Scientist: The target is the lipoprotein LppU from Mycobacteroides, possibly just one domain of it: MLTPVDCQDSRANYRVIQRVAKPQECVGDADRQYYQNDKDGEWTACLDLAWNSRNCMSFESKDLVSQVDCADSRALDRERPTQLLLNSATAAGCAYGGFAHPIRRFTVCTETQN

The starting design is a nanobody: QVQLVESGGGVVQPGRSLRLSCAASGFTVSEAFMGWYRQAPGKQRELVASIDPALDSIYYADSVKGRFTISRDNSKNTMYLQMNSLKPEDTAVYYCAKAVTDERGRQTLVWGQGTQVTVSS

This is the structural model for those sequences.
């Protein structure tokens, strides 16, 4: 389950890239979507992972992602960002893989931490 | 088990042609992002050409545009790289690769063993 955080918090796990009504209105390569339907109507936050060169992302699950110290060996599935490839629709240029964005054409290369 | 086996490399003179093959098993080539990469001595591995069936698009590196052609034969589950007008700068080990994307959205590549192409006088 996605964890909403204040977009202005430097430790945020996600960045809001769009606010739309329904999830299918998000750009197709958004990393995640967070849908709400409350008294003020339905809305969707379209999200990217908030990669930070000083930290790792820990993927406890698809939807449970947090920023952690890269040296924290107790955090699950830590990925360290190593490079940002502009004008790239694939992780083909990454030495160890990464997160591709084929529509907006950028790729965040990462290295899995052990 | 995903397997990729390259063939068709060799030693040729400048200006000649070679056709590389990448025989695939364990998946359907028509449904996968696949590419040809090369690594020259002392250099990093670089993307040469790729096919992305999800975007219905083909990519070529600038250094090979107009000379190299990527293609597939779905009945043989094989990808090809036709290399024309070869130059000494094309000397490298050529690899085919398949993209694999995990549940987190992380893309990695499965590689073949590589085939040597040497272009020299």
């Amino acid at each position: 389950m996605l964890t909403p955080v204040d977009c202005q918090d430097s430790r945020a796990n996600y960045r809001v890239i769009q606010r739309v009504a329904k999830p299918q209105e998000c750009v197709g390569d958004a990393d995640r979507q967070y849908y709400q339907n409350d008294k003020d109507g339905e809305w969707t936050a379209c999200l990217d992972l908030a990669w930070n060169s000083r930290n790792c992302m820990s993927f406890e699950s698809k939807d449970l992602v947090s920023q952690v110290d890269c040296a924290d060996s107790r955090a699950l599935d830590r990925e360290r960002p190593t490079q940002l490839l502009l004008n790239s629709a694939t992780a083909a240029g990454c030495a160890y893989g990464g997160f591709a964005h084929p529509i907006r054409r950028f790729t965040v290369c990462t290295e899995t931490q052990n | 088990q995903v397997q990729l086996v390259e063939s068709g490399g060799g030693v040729v003179q400048p200006g000649r042609s070679l056709r590389l093959s990448c025989a695939a098993s364990g998946f359907t080539v028509s449904e996968a992002f696949m590419g040809w990469y090369r690594q020259a001595p002392g250099k990093q591995r670089e993307l040469v050409a790729s096919i992305d069936p999800a975007l219905d698009s083909i990519y070529y590196a600038d250094s090979v545009k107009g000379r190299f052609t990527i293609s597939r034969d779905n009945s043989k589950n094989t990808m090809y790289l036709q290399m024309n007008s070869l130059k000494p700068e094309d000397t490298a080990v050529y690899y085919c690769a398949k993209a694999v994307t995990d549940e987190r959205g992380r893309q990695t590549l499965v590689w073949g063993q590589g085939t040597q192409v040497t272009v020299s006088s």

How does it sit on the target?

Colleague: The structures are computed, and every effect on binding is a judgment drawn from a predicted interface, with nothing measured. Numbering runs sequentially along each chain, without an antibody scheme.

Most contacts come from the binder's CDR3 loop. Its R104 lies against target F59 and forms a salt bridge with target E79. Binder R106 also pairs with E79 and rests along the target strand carrying G97, G98 and F99, while binder Q107 hydrogen-bonds to the backbone of target A91 and G98. The target loop spanning T90 to A92 meets the binder's F33 from CDR1, Y37 from the framework and L109 from CDR3. In CDR2, L55 touches target P102.

Scientist: What does E103Q+R104W do in CDR3?

Colleague: The pair is predicted to be tolerated, leaving the starting design as the reference. Binder position 103 only grazes target K62, as either glutamate or glutamine. Tryptophan at 104 gives up the salt bridge to target E79 but stays against F59 and reaches S61 and D77. Its broad ring may make up in packing what is lost in charge pairing, though the two changes are not separated here.

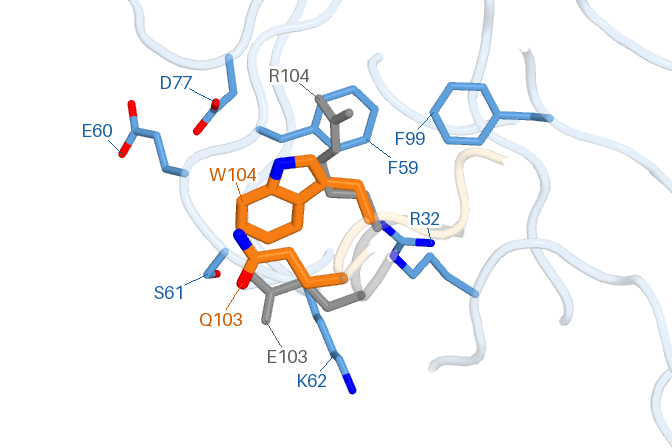
E103Q+R104W is shown with old side chains in gray, new ones in orange and target residues, including F59, S61, K62 and D77, in blue. Each close-up shows one of several predicted models, with close polar atoms joined by dashes; only those that persist from model to model count as bonds in the text.

Scientist: And T108V, further along that loop?

Colleague: Predicted binding is about the same, so the reference stays. Valine keeps threonine's branched shape while replacing its hydroxyl with a methyl group. Both merely brush target Y96 and G97, which suggests that the hydroxyl does little for the interface.

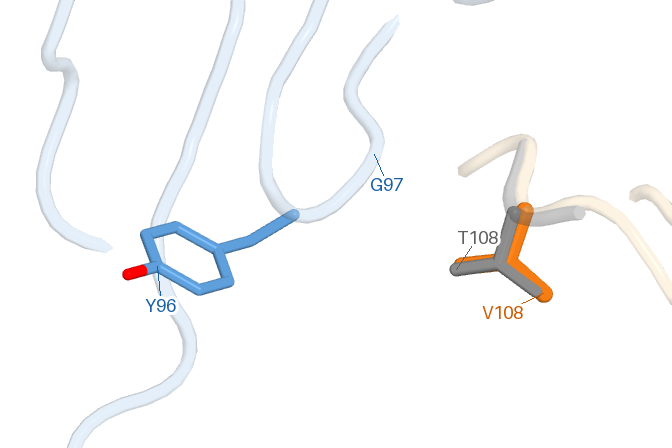
T108V is shown beside target Y96 and G97.

Scientist: What if R104G removes that side chain altogether?

Colleague: That is predicted to destabilize the complex, and arginine is kept. Glycine has nothing with which to cover target F59 or pair with E79, and it may also loosen the loop. The mutant cannot be placed reliably on the target, so this explanation is inferred from what arginine does.

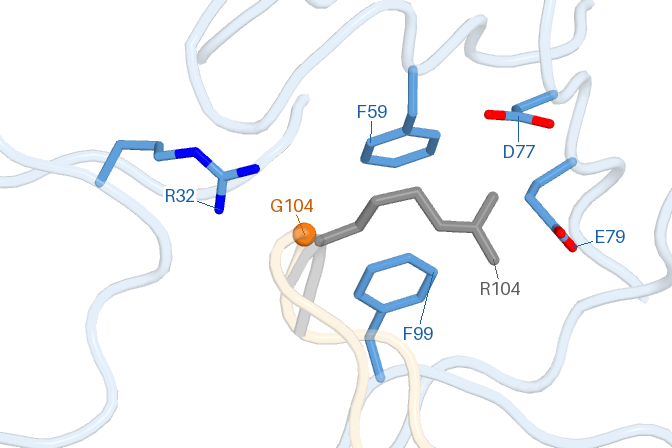
R104G is shown with target R32, F59, D77, E79 and F99.

Scientist: How about tyrosine there, R104Y?

Colleague: It is neither a better nor a poorer predicted binder, and it is not carried forward. The salt bridge goes, but tyrosine lies against target F59, S61, K62 and D77. It also hydrogen-bonds to D77, and its backbone bonds to target R32. As with tryptophan, the new contacts plausibly offset the loss.

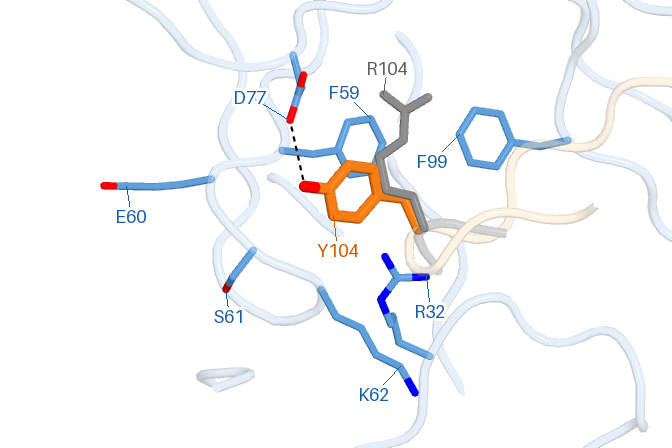
R104Y is shown among target R32, F59, S61, K62 and D77.

Scientist: Does reversing a charge with E103R matter?

Colleague: The reversal is predicted to be tolerated, with no gain to displace the reference. Arginine, like glutamate, hardly reaches target K62. Elsewhere, binder L55 picks up a contact with target I103. A strong interaction with that lysine should make the sign of the charge matter, so binder position 103 seems peripheral.

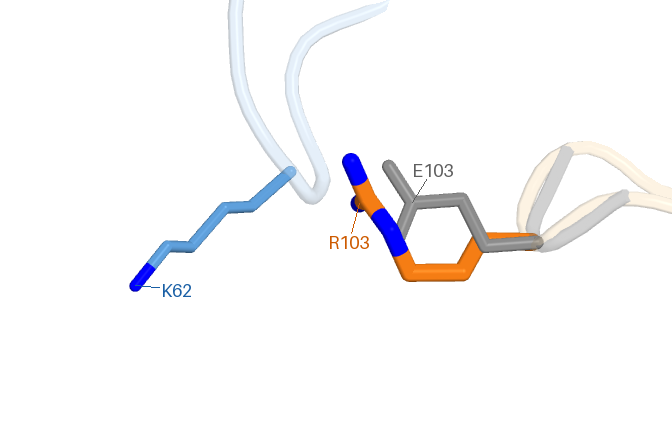
E103R is shown near target K62.

Scientist: What happens with a branched aliphatic residue, R104I?

Colleague: The predicted stability of the complex hardly moves, and the reference stands. Isoleucine meets target F59 and F99, with a backbone hydrogen bond to target R32. Meanwhile, binder R106 loses its packing against target G97 and its bond to the backbone of T110. Arginine, tryptophan, tyrosine and isoleucine all cover target F59, so in this background that coverage seems more important than charge.

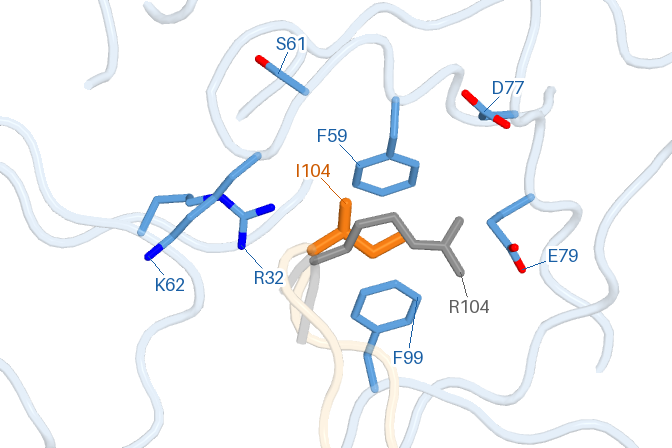
R104I is shown with target residues including R32, F59, E79 and F99.

Scientist: Next door, what does G105L do?

Colleague: It gives a comparable predicted binder and is not kept. Glycine makes only glancing contact with target G98 and F99, and leucine does no more. There appears to be room for a side chain, but no pocket to reward a hydrophobic one.

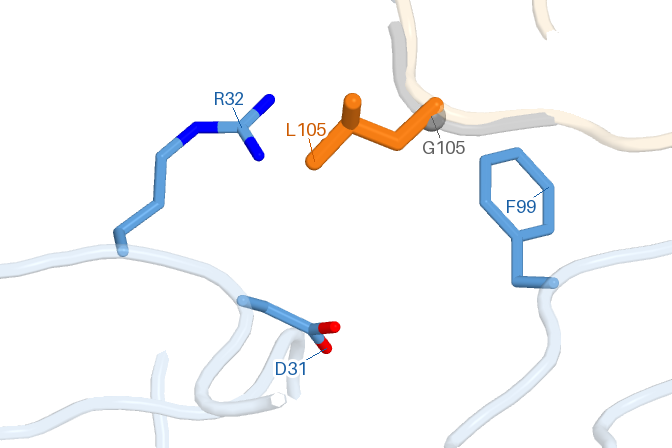
G105L is shown with target D31, R32 and F99.

Scientist: And A99L, near the start of the binder's CDR3?

Colleague: This is predicted to stabilize the complex greatly, and the mutant becomes the reference. Alanine has no consistent contact with the target, whereas leucine reaches target T90. Other binder residues engage the same loop more closely: F33 now touches target A92, and Y37 hydrogen-bonds to the A92 backbone. Binder R104 loses its packing against target E79 but keeps the salt bridge. Leucine probably fills a gap and helps seat this face of the nanobody against the loop.

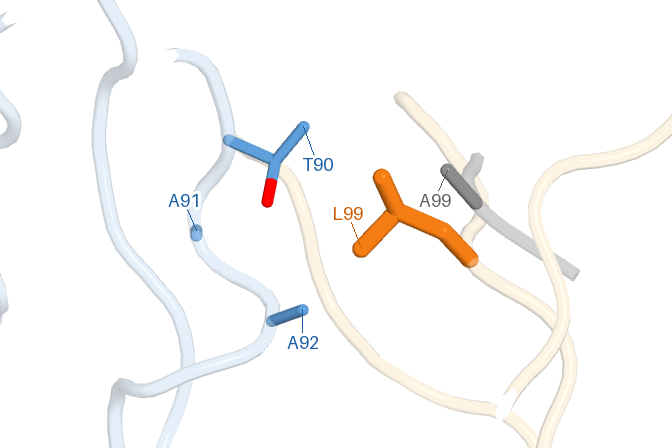
A99L is shown beside target T90, A91 and A92.

Scientist: From that reference, how does L99V fare?

Colleague: It is a far poorer predicted binder, so leucine stays. Valine loses the contact with target T90 and only skims A92. It is hydrophobic too, but shorter and branched closer to the backbone. Taken together with alanine, this suggests that the position needs leucine's reach.

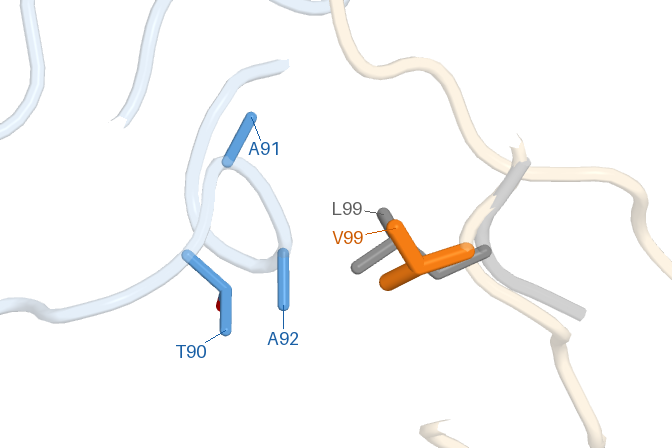
L99V is shown with target T90, A91 and A92.

Scientist: Over in CDR1, what about F33L?

Colleague: The change is predicted to be damaging here, and the reference keeps phenylalanine. The ring spans target T90 and A92, while leucine touches only T90. The smaller side chain probably leaves part of that loop less well covered.

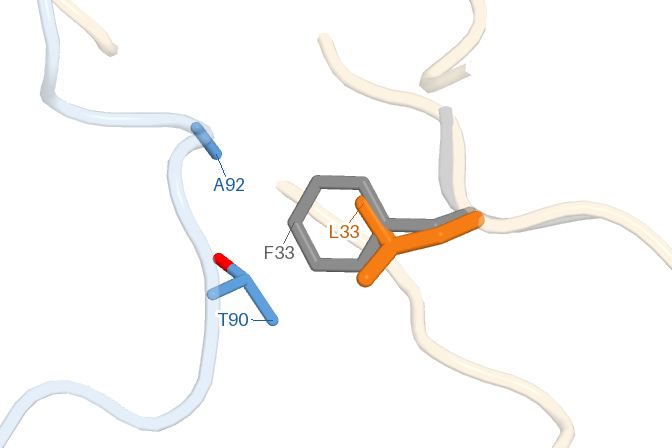
F33L is shown next to target T90 and A92.

Scientist: Back in CDR3, what is the effect of R106I?

Colleague: It is predicted to destabilize the complex severely and is set aside. Arginine lies along target G97, G98 and F99, forms a salt bridge with E79, and hydrogen-bonds to T110 and to the backbones of Y96 and T110. That suits a long side chain ending in a charged group with several hydrogen-bond donors. Isoleucine has neither the length nor the polar tip, a likely reason for the loss, although the mutant's own placement is too uncertain to describe.

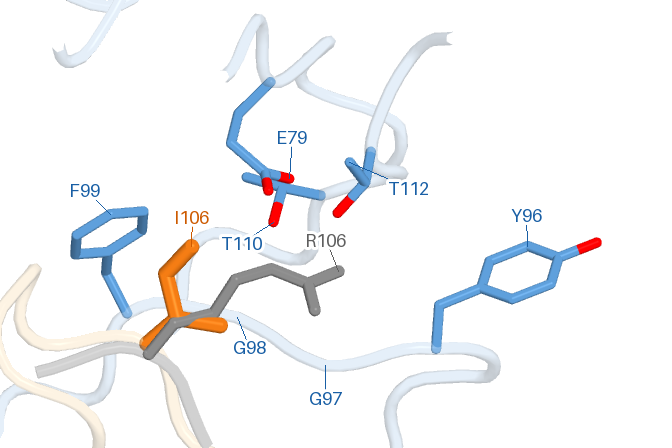
R106I is shown with target E79, Y96 to F99, T110 and T112.

Scientist: How does R104Y behave now that the binder carries L99?

Colleague: This time it is a poorer predicted binder, and arginine remains. Tyrosine touches target F59, S61 and K62, but gives up the E79 salt bridge without the bonds to target D77 and R32 that it makes in the starting background. Binder R106 also loses its packing against target G97 and G98 and its bond to the T110 backbone. The compensation seems incomplete here, so tolerance in one background need not carry into another.

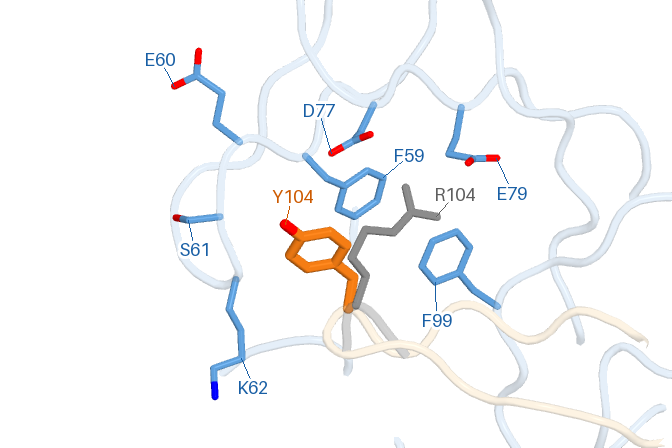
R104Y is shown with target residues including F59, S61, K62 and E79.

Scientist: What about placing a lysine in the loop with G105K?

Colleague: That is predicted to be advantageous, and it joins A99L in the reference. The contacts do not explain why: lysine, like glycine, scarcely touches target G98 and F99. Since leucine brings no gain in the starting background, charge or a preference for solvent might matter, but that is conjecture.

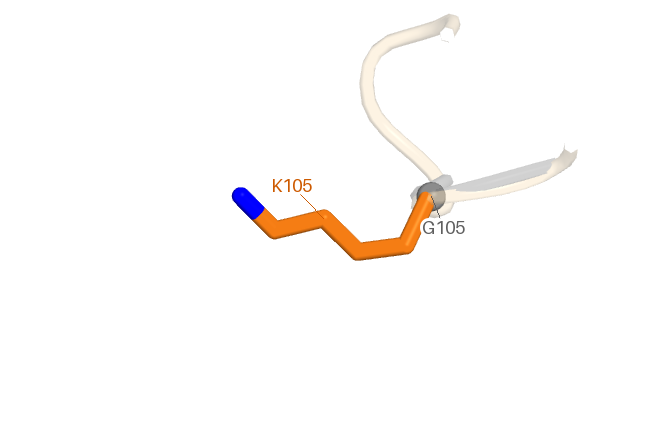
G105K is shown with no target residue near enough to be drawn.

Scientist: And a larger side chain toward the end of CDR3, L109F?

Colleague: It is predicted to be tolerated, with no clear benefit, so the reference is unchanged. In this background leucine only grazes target A92, while phenylalanine rests against it. Binder framework residue L47 also meets A92, and binder R104 regains its packing against target E79. Added contacts do not necessarily make a better predicted binder.

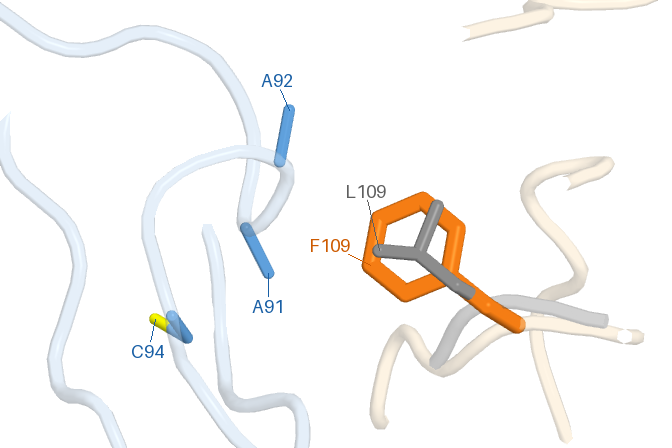
L109F is shown beside target A91, A92 and C94.

Scientist: With K105 in the binder, what does L99V do?

Colleague: Again it is predicted to be highly damaging, and leucine is retained. Valine loses target T90 and barely reaches A92. Binder Y37 gains packing against A92, but that does not make up the difference. The same result in two backgrounds strengthens the inference that reach matters here.

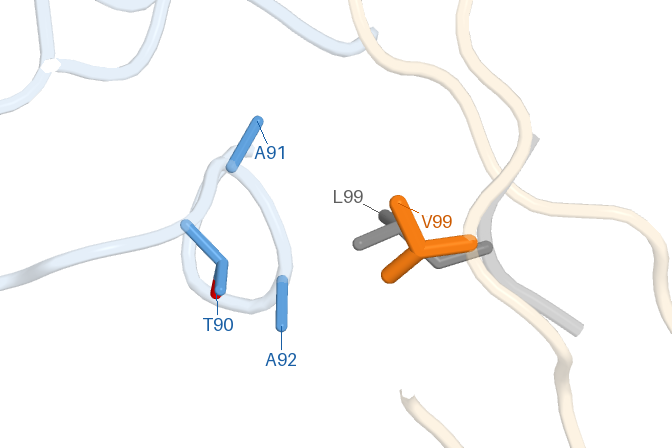
L99V is shown near target T90, A91 and A92.

Scientist: What happens with two threonines, R106T+Q107T?

Colleague: The mutant is a much poorer predicted binder and is dropped. It has no dependable docked arrangement. In the reference, binder R106 ties together target E79, Y96 and T110, while binder Q107 lies against target A91, bonds to its backbone and pairs backbone to backbone with target G98. Threonine is polar but probably too short to reproduce that network. The loss cannot be divided between the two changes.

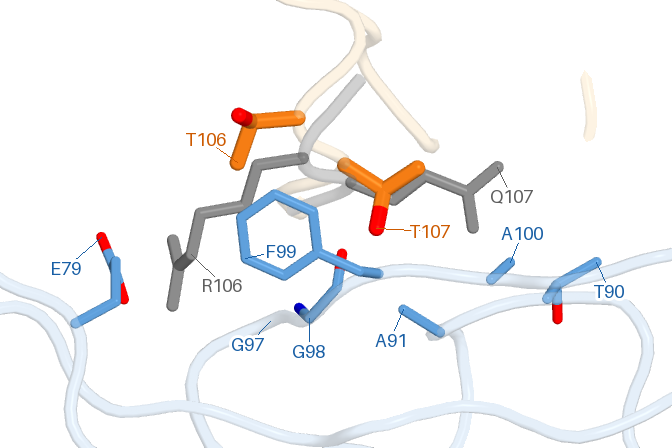
R106T+Q107T is laid onto the reference's pose, with target E79, T90, A91 and G97 to A100.

Scientist: And Q107F by itself?

Colleague: A large destabilization of the complex is predicted, so glutamine stays. Glutamine links the target loop at A91 to the strand at G98, whereas the mutant's position on the target is uncertain. Phenylalanine could in principle keep a backbone pairing, but its ring has no amide for hydrogen bonding and may be too bulky. This position appears to matter even with binder R106 intact.

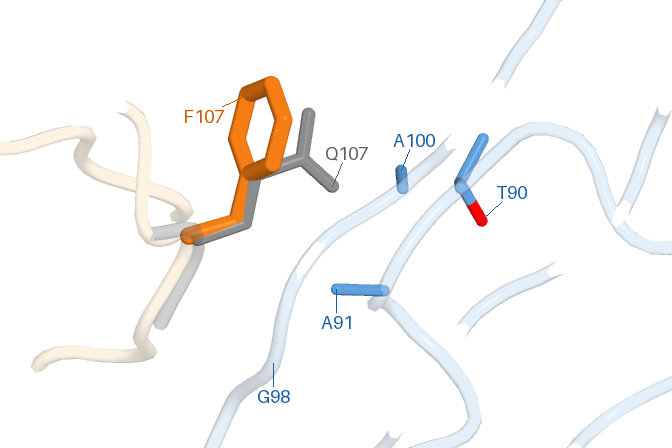
Q107F is shown with target T90, A91, G98 and A100.

Scientist: What does the combination F33L+L109F give?

Colleague: Together they are predicted to stabilize the complex, and this mutant becomes the reference. Binder L33 keeps target T90 and gives up A92, as before. Binder F109, however, now extends across target A92, C94 and Y96, where leucine only brushes A92. Binder L47 gains contact with A92, and binder L99 shifts from target T90 to A91 and A92.

L109F alone is neutral on the same reference, and F33L alone is predicted to be damaging on the earlier one without K105, so the gain belongs to the pair. Perhaps the smaller residue at 33 lets the target loop settle differently, bringing more of it within reach of the ring at 109.

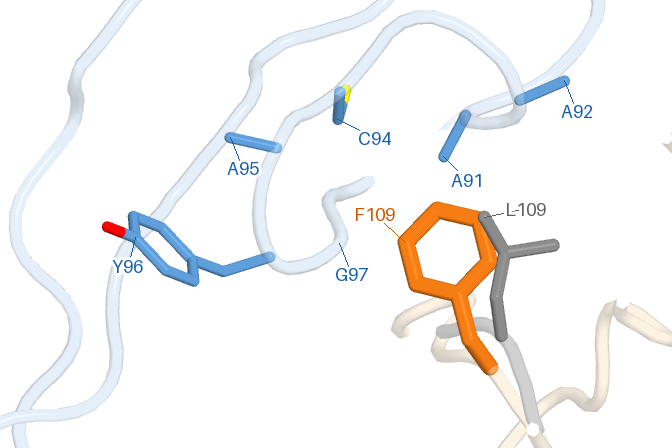
L109F, from F33L+L109F, is shown with target A91, A92 and C94 to G97.

Scientist: Which design comes out best overall?

Colleague: The one carrying F33L+A99L+G105K+L109F. It is a far better predicted binder than the start, and its interface is modelled with confidence. Its sequence is: QVQLVESGGGVVQPGRSLRLSCAASGFTVSEALMGWYRQAPGKQRELVASIDPALDSIYYADSVKGRFTISRDNSKNTMYLQMNSLKPEDTAVYYCAKLVTDERKRQTFVWGQGTQVTVSS

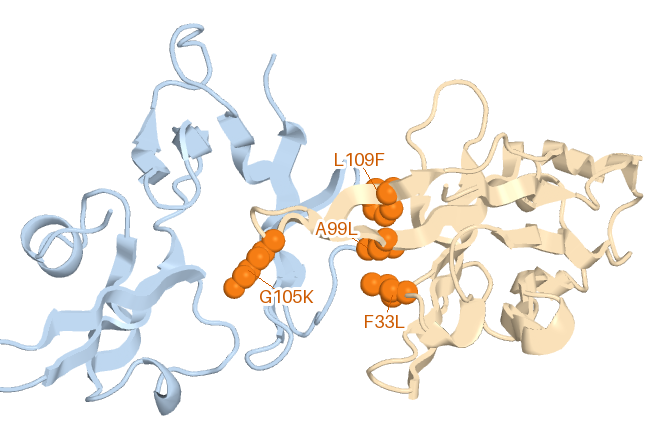
The whole final complex is shown with the target in pale blue, the binder in pale orange and the side chains of F33L+A99L+G105K+L109F as orange spheres.

Scientist: So what does this target want from a binder?

Colleague: The predictions favor a polar anchor beside a closely fitted hydrophobic patch. The anchor is arginine at binder position 106, reaching target E79, Y96, T110 and T112, with glutamine at 107 bonding to the backbone of target A91 and G98. Binder position 104 needs enough side chain to cover target F59, and arginine, which also pairs with E79, is preferred to tyrosine once the binder has L99.

The patch surrounds target T90 to A92 and extends to C94 and Y96. There the predictions favor leucine at binder position 99, and leucine at 33 together with phenylalanine at 109, supported by framework Y37 and L47. Lysine is favored at binder position 105 for unclear reasons, while 103 and 108 seem indifferent to the changes tried.

In the binder, the predictions argue against alanine or valine at 99, glycine at 104, shorter uncharged residues at 106, phenylalanine at 107, and shrinking 33 without enlarging 109. Side chains that share the target loop are best judged in combination.